Mutations in a minibinder against a Chryseobacterium VCBS repeat-containing protein

The target was a VCBS repeat-containing protein from Chryseobacterium.

Target sequence: MNYKKFLMTFVLLGGLCSAQNYFELINVSKSFNVVVNIETCTERKCSGKATVDLYDKNTMKKYQSFSSSDFYLNLNENQKPVFDSLKNSIVFGDFNFDGAEDLAIRNGNTNHQSPFYEVYLNDNSKQQFVLNDELTNLVRSNSGMFKTDPERQRIIAYQKNGCCWNLTSEYLLVPERGLLKVLEFEEDTRDSKKVKTVKREFIDYKWFAKTTIYPRERYFKEENENTERN

Starting minibinder: MSKKFENEFVKYVAEVMKDDEKRKELRDIAKEYKEAFSRAKTSREVNFLLDNGVVDVLHLFGLSPDSERLSKEELREFIRKLVKKV

Here is the predicted structure of the unmutated complex.
């Protein structure tokens, strides 16, 4: 009784503490419950310095603690984290395609006002999440968190400049070697009469590039066309 | 149809309008896309611009491009309305 009452009291106390700037989050990870403590919460918006603590769901022991100097979280009318706001600030996913959850934590914005994240890989030999500098630097140059394609085991990054120029990059994450760019697709639609595309591929240790210039009307004419030659 | 006062989208817009730097950024987005839309003659180009505009608005809201917080169709409609007001 006392142990079970203590656990219920701890959860309730955690909830009471979170009424200001402390939040317990379940269902955000397969393996962990997450506790977030944020510097400032005013009128259902929390921001500033934060700690993110992972607790193992089976043992209830603290697994690891992380810090952010600029974290963000919106609350609903019940003073609980809005799920999508939470998912935009703490990202669990398999970033190196090894079958284990990895972690990215919001830490402010880049110089271009895009959301910035510090990316950690789950290192089984160390039994902890380890900051990955290459993936974190990829986020710094991207417009937000990168995407993954599990079927092709690709990391996909997007960059854009305004309405009309964008760059898609694809990477392999090679064990013990790191991040290897294997594809770039640049799309330049800034010219009023032309569209320029450049596809670059890394094949057999060599880069190959193909530049195509389209009349603007032709480029934007064919919807759902999957037979673009090049 | 009374949901327009309480919908999530209105709340994100209201937060932007309280921030001088974000409000200026929204106006810059609107101006750039208005110029781009004035050149667009096909549905394919319109959709291309809408998709890029959605990314810019999501970033302005502090959301990732993958966010499902707001529907893509609502974001596209916001872009259409935004460029008409500028």
């Amino acid at each position: 009784m006392n142990y079970k009452k203590f656990l219920m009291t701890f959860v309730l106390l955690g909830g009471l503490c979170s009424a200001q700037n402390y939040f317990e989050l379940i269902n955000v990870s397969k393996s962990f419950n997450v506790v977030v403590n944020i510097e400032t919460c005013t009128e259902r918006k929390c921001s500033g310095k934060a700690t993110v603590d992972l607790y193992d769901k089976n043992t209830m022991k603290k697994y690891q603690s992380f810090s952010s100097s600029d974290f963000y979280l919106n609350l609903n009318e019940n003073q609980k984290p809005v799920f999508d706001s939470l998912k935009n600030s703490i990202v669990f996913g398999d970033f190196n395609f090894d079958g284990a959850e990895d972690l990215a934590i919001r830490n402010g914005n880049t110089n271009h006002q895009s959301p910035f994240y510090e990316v950690y890989l789950n290192d089984n030999s160390k039994q902890q999440f380890v900051l990955n500098d290459e993936l974190t630097n990829l986020v710094r140059s991207n417009s937000g968190m990168f995407k993954t394609d599990p079927e092709r085991q690709r990391i996909i990054a997007y960059q854009k400049n305004g309405c009309c120029w964008n760059l898609t990059s694809e990477y392999l994450l090679v064990p013990e070697r790191g991040l290897l760019k294997v594809l770039e697709f640049e799309e330049d639609t800034r010219d009023s009469k032309k569209v320029k595309t450049v596809k670059r591929e890394f094949i057999d240790y060599k880069w190959f590039a193909k530049t195509t210039i389209y009349p603007r009307e032709r480029y934007f004419k064919e919807e759902n066309e999957n037979t673009e030659r090049n | 149809m009374s949901k327009k006062f309480e919908n999530e989208f209105v709340k994100y817009v209201a937060e932007v309008m309280k921030d001088d730097e974000k409000r200026k950024e929204l106006r810059d987005i609107a101006k750039e896309y208005k110029e781009a839309f004035s050149r667009a003659k096909t549905s394919r180009e319109v959709n291309f611009l809408l998709d890029n505009g959605v990314v810019d608005v999501l970033h302005l809201f502090g959301l990732s491009p993958d966010s499902e917080r707001l529907s893509k169709e609502e974001l596209r409609e916001f872009i259409r309305k935004l460029v008409k007001k500028v």

All structures and binding outcomes below were predicted by a computer model rather than measured.

Round 1 changed S to H at position 43 and E to W at position 45, and the variant's predicted grip on the target was far looser. In the binder's third helix, S43 had made no steady contact, whereas E45 had formed a salt bridge with target R216 and rested against target F220. The variant could not be placed reliably. Losing the charge pair was a plausible cause, though neither mutation was tested alone.

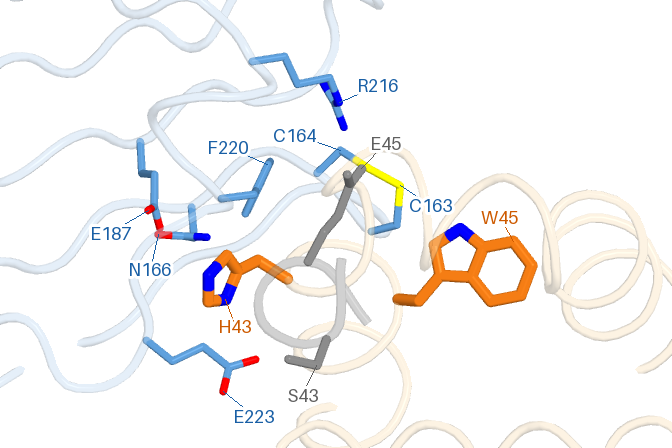
S to H at position 43 and E to W at position 45, overlaid on the earlier pose near target R216 and F220, with old side chains gray, new ones orange and target residues blue. Here and below, any dashes link polar atoms that lie close in one sampled model; some don't hold up in repeat predictions, and the text doesn't count them.

Round 2 changed S to N at position 43 and L to E at position 63. Compared with the best design so far, still the starting one, predicted affinity was about the same. The backbone of N43 gained a hydrogen bond to target E222. Loop residue 63 remained peripheral, grazing target N88 and P115 before and only P115 afterward. Neither mutation was kept.

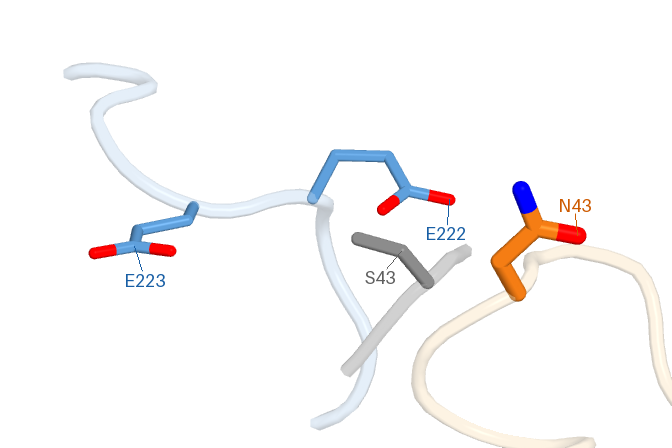
S to N at position 43, with target E222 and E223.

Round 3 changed F to N at position 48 and D to S at position 56, a pair that appeared detrimental to predicted binding and was dropped. In the third helix, F48 had lain against target E187, T189 and F220, and D56 had formed a salt bridge with target K160. Neither smaller, uncharged replacement held a steady contact. The binder shifted, and its R44 left target F220 and paired with target E223. Either mutation could have been responsible.

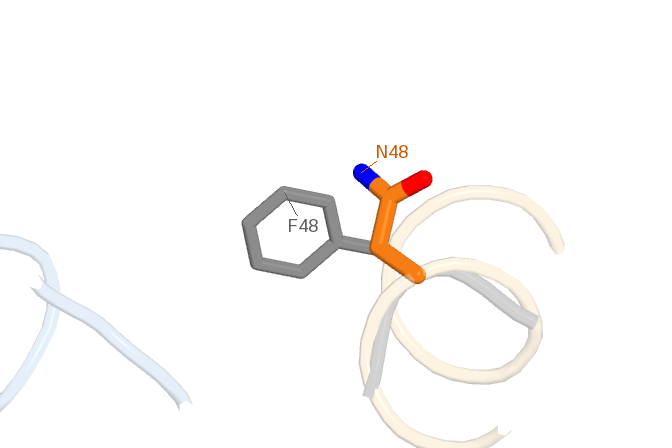
F to N at position 48, with the old binder overlaid on the new pose.

Round 4 changed D to A at position 56 and H to R at position 59, and computed affinity moved downward. H59, in the third helix, had only brushed target Q113 and S114, while the longer arginine packed against S114 and hydrogen-bonded to the backbone of target H112. Alanine, however, gave up the salt bridge to target K160. That loss, shared with round 3, suggested that the acid mattered. The pair was discarded.

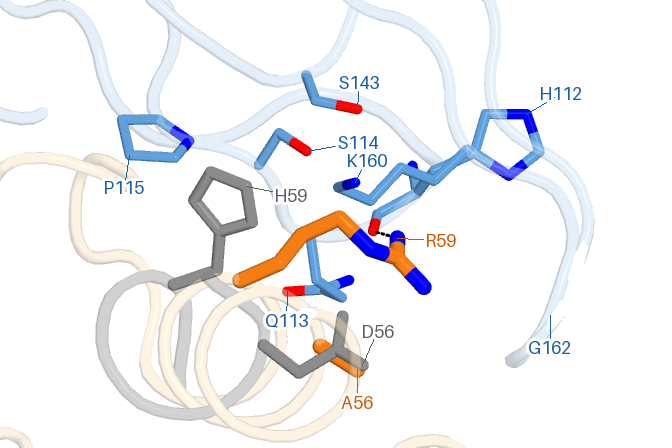
D to A at position 56 and H to R at position 59, with target H112, S114 and K160.

Round 5 changed P to T at position 65, leaving the modelled grip about as tight as before. The loop proline had made only glancing contact with target S143 and G144, and threonine made no steady contact, so little seemed to depend on this side chain. Proline was retained.

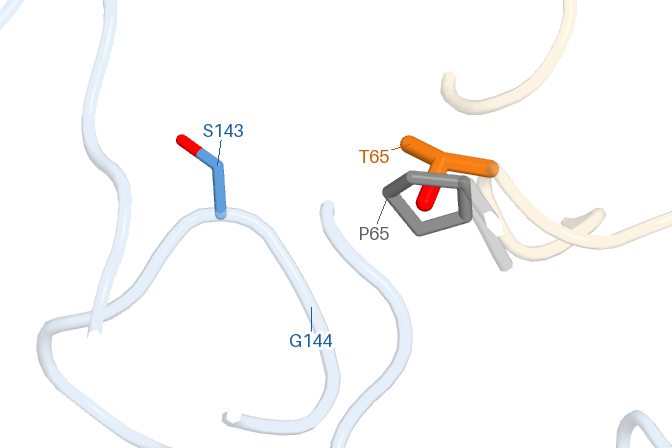
P to T at position 65, with target S143 and G144.

Round 6 changed Y to V at position 33, and the binder showed essentially no change in predicted affinity. This second-helix tyrosine had hydrogen-bonded to target K160 and leaned on target C163, and the short valine did neither. The binder shifted, bringing its first-helix E8 and F9 against target F83 and pairing its K11 with target E77. These contacts may have offset the loss, but the mutation was not adopted.

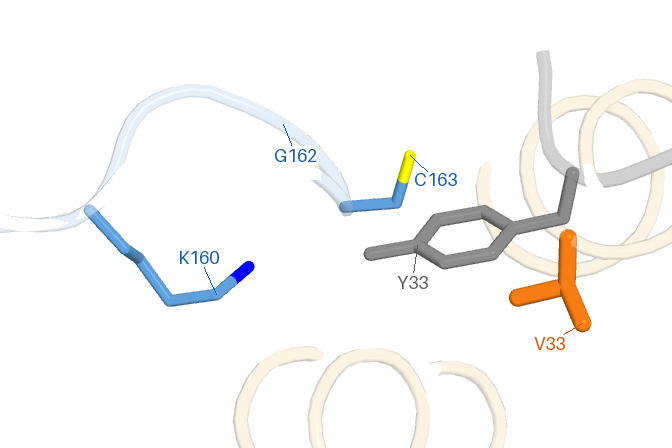
Y to V at position 33, with target K160, G162 and C163.

Round 7 changed A to K at position 36 and E to I at position 45, which appeared highly detrimental to computed binding. A36, in the second helix, had sat against target C163, where a long lysine might not fit. Isoleucine could not reproduce the salt bridge to target R216. No dependable pose emerged to distinguish these explanations, and both mutations were dropped.

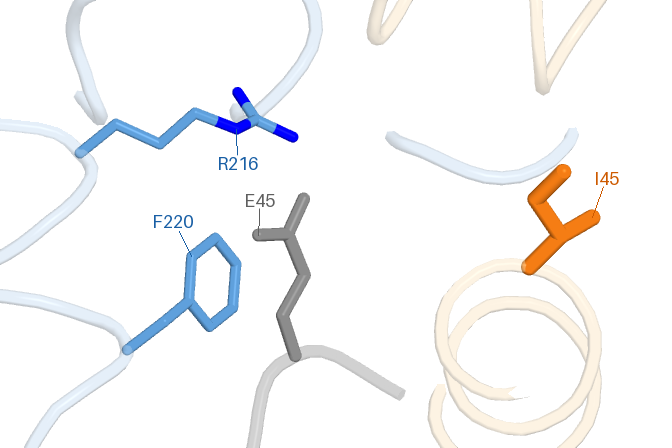
E to I at position 45, overlaid on the earlier pose, with target R216 and F220.

Round 8 changed F to H at position 48 and P to Q at position 65, and expected affinity scarcely moved. H48 lost the phenylalanine's packing and merely skimmed target N166, while Q65 lightly met target Q113 and S114. Binder R39 gained contacts with target R190, as it had in round 3. Phenylalanine thus seemed replaceable, which pointed further toward position 56 as the source of that earlier decline. Neither mutation was carried forward.

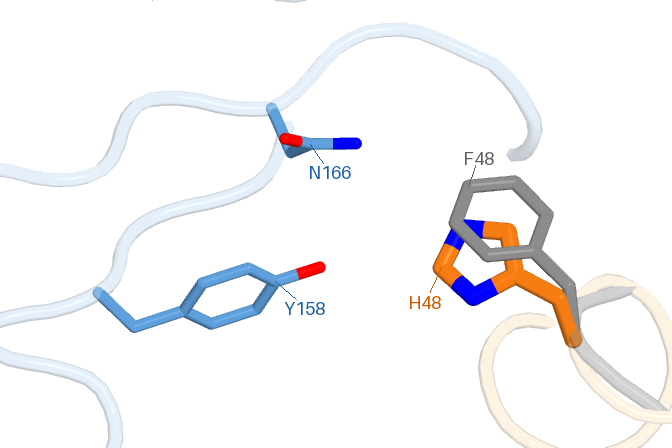
F to H at position 48, with the old binder overlaid on the new pose, near target Y158 and N166.

Round 9 changed D to F at position 56 and L to I at position 63, and the predicted grip became much looser. The leucine had been marginal to the interface, and isoleucine was a conservative replacement. The likelier cause was a bulky, uncharged ring replacing the acid that paired with target K160, although the variant had no trustworthy pose to confirm this. It was set aside.

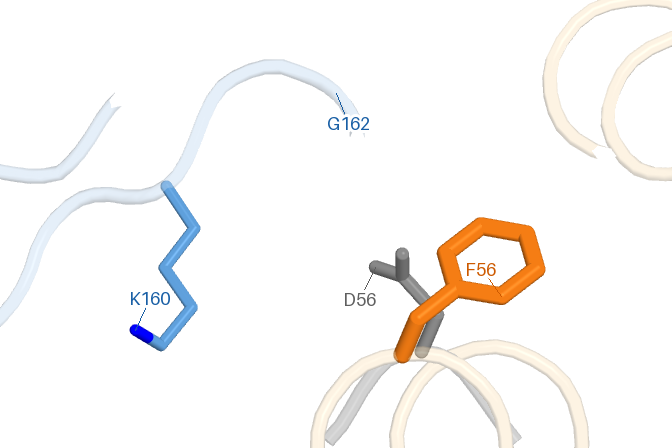
D to F at position 56, with target K160 and G162.

Round 10 changed T to N at position 42 and R to K at position 69. Relative to the best design so far, the binder showed a loss of predicted affinity. Both residues lay in loops. N42 preserved the hydrogen bond to the backbone of target F220 and added packing there, but K69 lost the arginine's contact with target D84. Arginine's longer reach and broader charged group may have mattered. The pair was not kept.

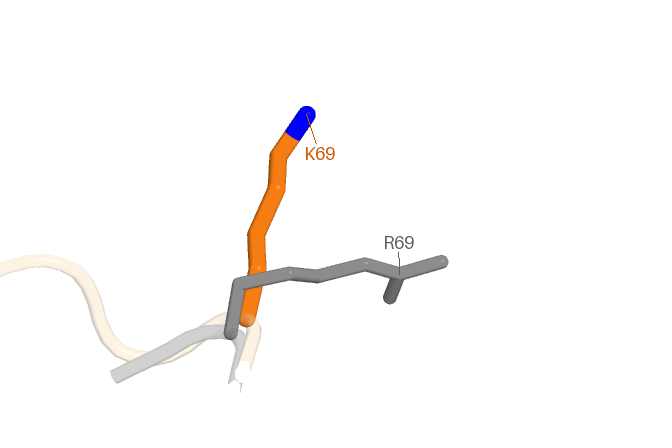
R to K at position 69, with the old binder overlaid on the new pose.

Round 11 changed E to D at position 15 and E to V at position 45, which appeared strongly detrimental to modelled binding and left the pose uncertain. E15, in the first helix, had formed a salt bridge with target K45, which the shorter aspartate might not reach. Valine removed the charge facing target R216. Every replacement of binder E45 had now accompanied a large decline, though always alongside another mutation. The starting design remained in place.

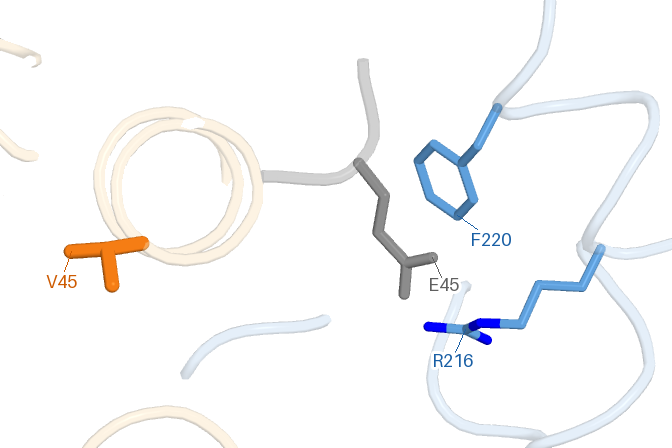
E to V at position 45, overlaid on the earlier pose, with target R216 and F220.

Round 12 changed Y to E at position 12, and predicted affinity moved upward. The first-helix tyrosine had made no steady contact, whereas glutamate formed salt bridges with both target K45 and K87. The binder shifted, and its R69 gained a salt bridge with target D84. This single mutation accounted for the gain, probably by placing a negative charge between two lysines. The variant became the best design so far.

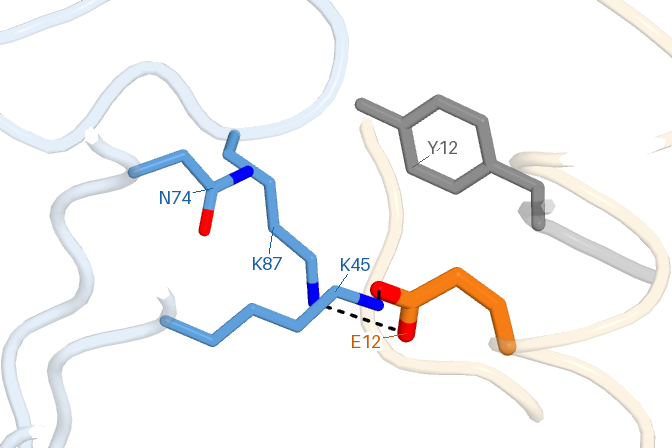
Y to E at position 12, with target K45, N74 and K87.

Round 13 changed L to I at position 63 and S to D at position 64, and the computed grip was tighter than before. In the shifted pose, L63 had rested on target L86 and K87. I63 kept only the L86 contact, while binder E12 gained packing against K87. Serine had grazed target L86, and aspartate also lightly reached target P115, Y117 and M145. These small differences did not clearly explain the gain. Both mutations were carried forward.

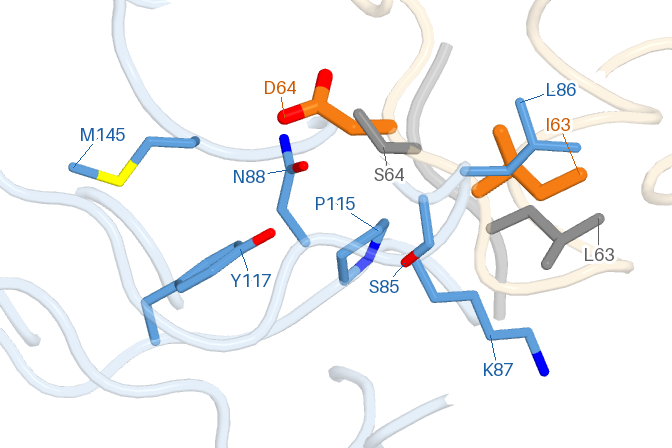
L to I at position 63 and S to D at position 64, with target L86, K87, P115, Y117 and M145.

Round 14 changed S to K at position 43 and D to N at position 66. Against the best design so far, the binder showed a gain in predicted affinity. Loop residue 66 gave up a salt bridge with target K147 but stayed packed against it, and hydrogen-bonded to the backbone of target S143 and M145. Asparagine's amide, able to both donate and accept hydrogen bonds, may have suited this exposed backbone. Nearby, binder D64 gained packing on target P115 and a hydrogen bond to target Y117. The backbone of K43 bonded to target E222, as that of N43 had without benefit in round 2. Both mutations were kept, their contributions unresolved.

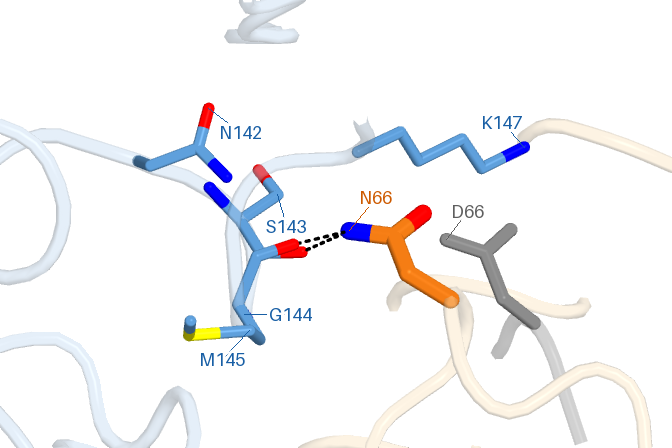
D to N at position 66, with target S143, G144, M145 and K147.

Round 15 changed F to S at position 5, which appeared detrimental to predicted binding. By this stage the first-helix phenylalanine lay across target D84, S85 and L86, and the small, polar serine held none of them. The binder shifted, and its K4 and E8 lost hydrogen bonds to target D84 and N74, respectively. The ring probably anchored this end of the helix, and it was retained.

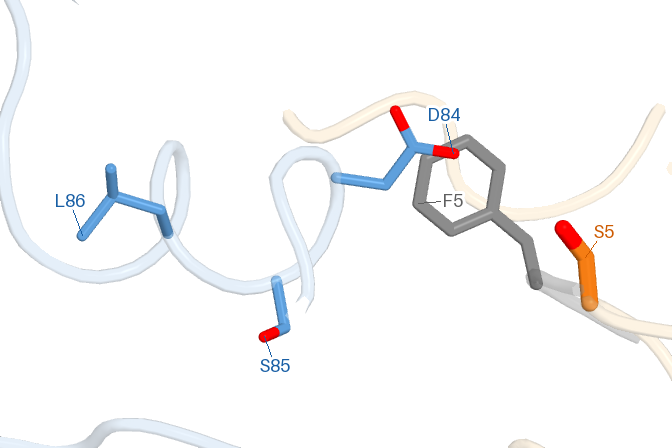
F to S at position 5, with target D84, S85 and L86.

Round 16 changed Y to L at position 33 and D to N at position 64, and modelled affinity moved sharply downward. L33 lost the tyrosine's contact with target C163. N64 kept a hydrogen bond to the backbone of target M145 and packed on that residue, but lost the aspartate's bond to target Y117 and its packing on target P115, Y117 and G144. Valine had been tolerated at position 33, so position 64 was the likelier cause, though that test had used the starting design. Both mutations were dropped.

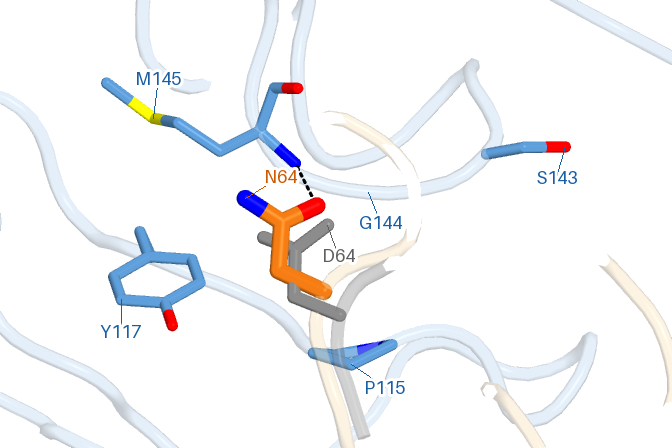
D to N at position 64, with target P115, Y117, G144 and M145.

The best design overall came from round 14, with far stronger predicted binding than the start and a confidently modelled interface. It carried Y to E at position 12, S to K at position 43, L to I at position 63, S to D at position 64 and D to N at position 66.

Final minibinder: MSKKFENEFVKEVAEVMKDDEKRKELRDIAKEYKEAFSRAKTKREVNFLLDNGVVDVLHLFGIDPNSERLSKEELREFIRKLVKKV

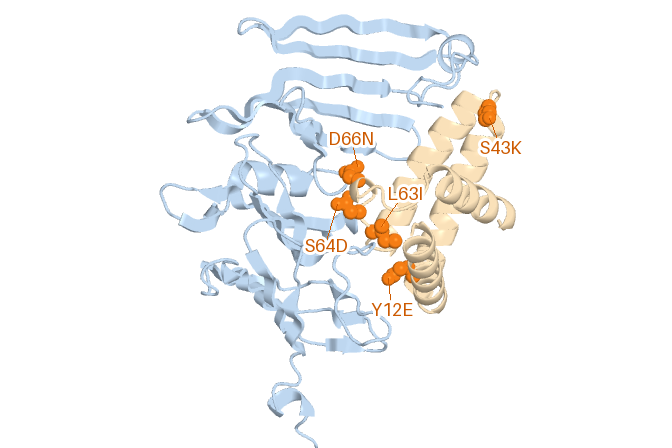
The final complex, with the target pale blue, the binder pale orange and side chains that differ from the start as orange spheres.

The predictions favored acidic binder residues facing the target's basic ones: E12 at K45 and K87, E45 at R216, and D56 at K160. They also favored a large hydrophobic side chain at position 5, joining binder F9, I63 and L70 around target L86. In the binder's loop, they favored aspartate at 64 and asparagine at 66 for hydrogen bonding to target Y117 and the backbone of S143 and M145, and arginine at 69 for pairing with target D84. Only the effects at positions 5 and 12 among these were isolated by single mutations. Position 65 was tolerant, and the starting design also accepted valine at 33 and histidine at 48. The changes to avoid were removing the acid at 45 or 56, putting a small polar residue at 5 and, less certainly, neutralizing 64 or shortening 69 to lysine.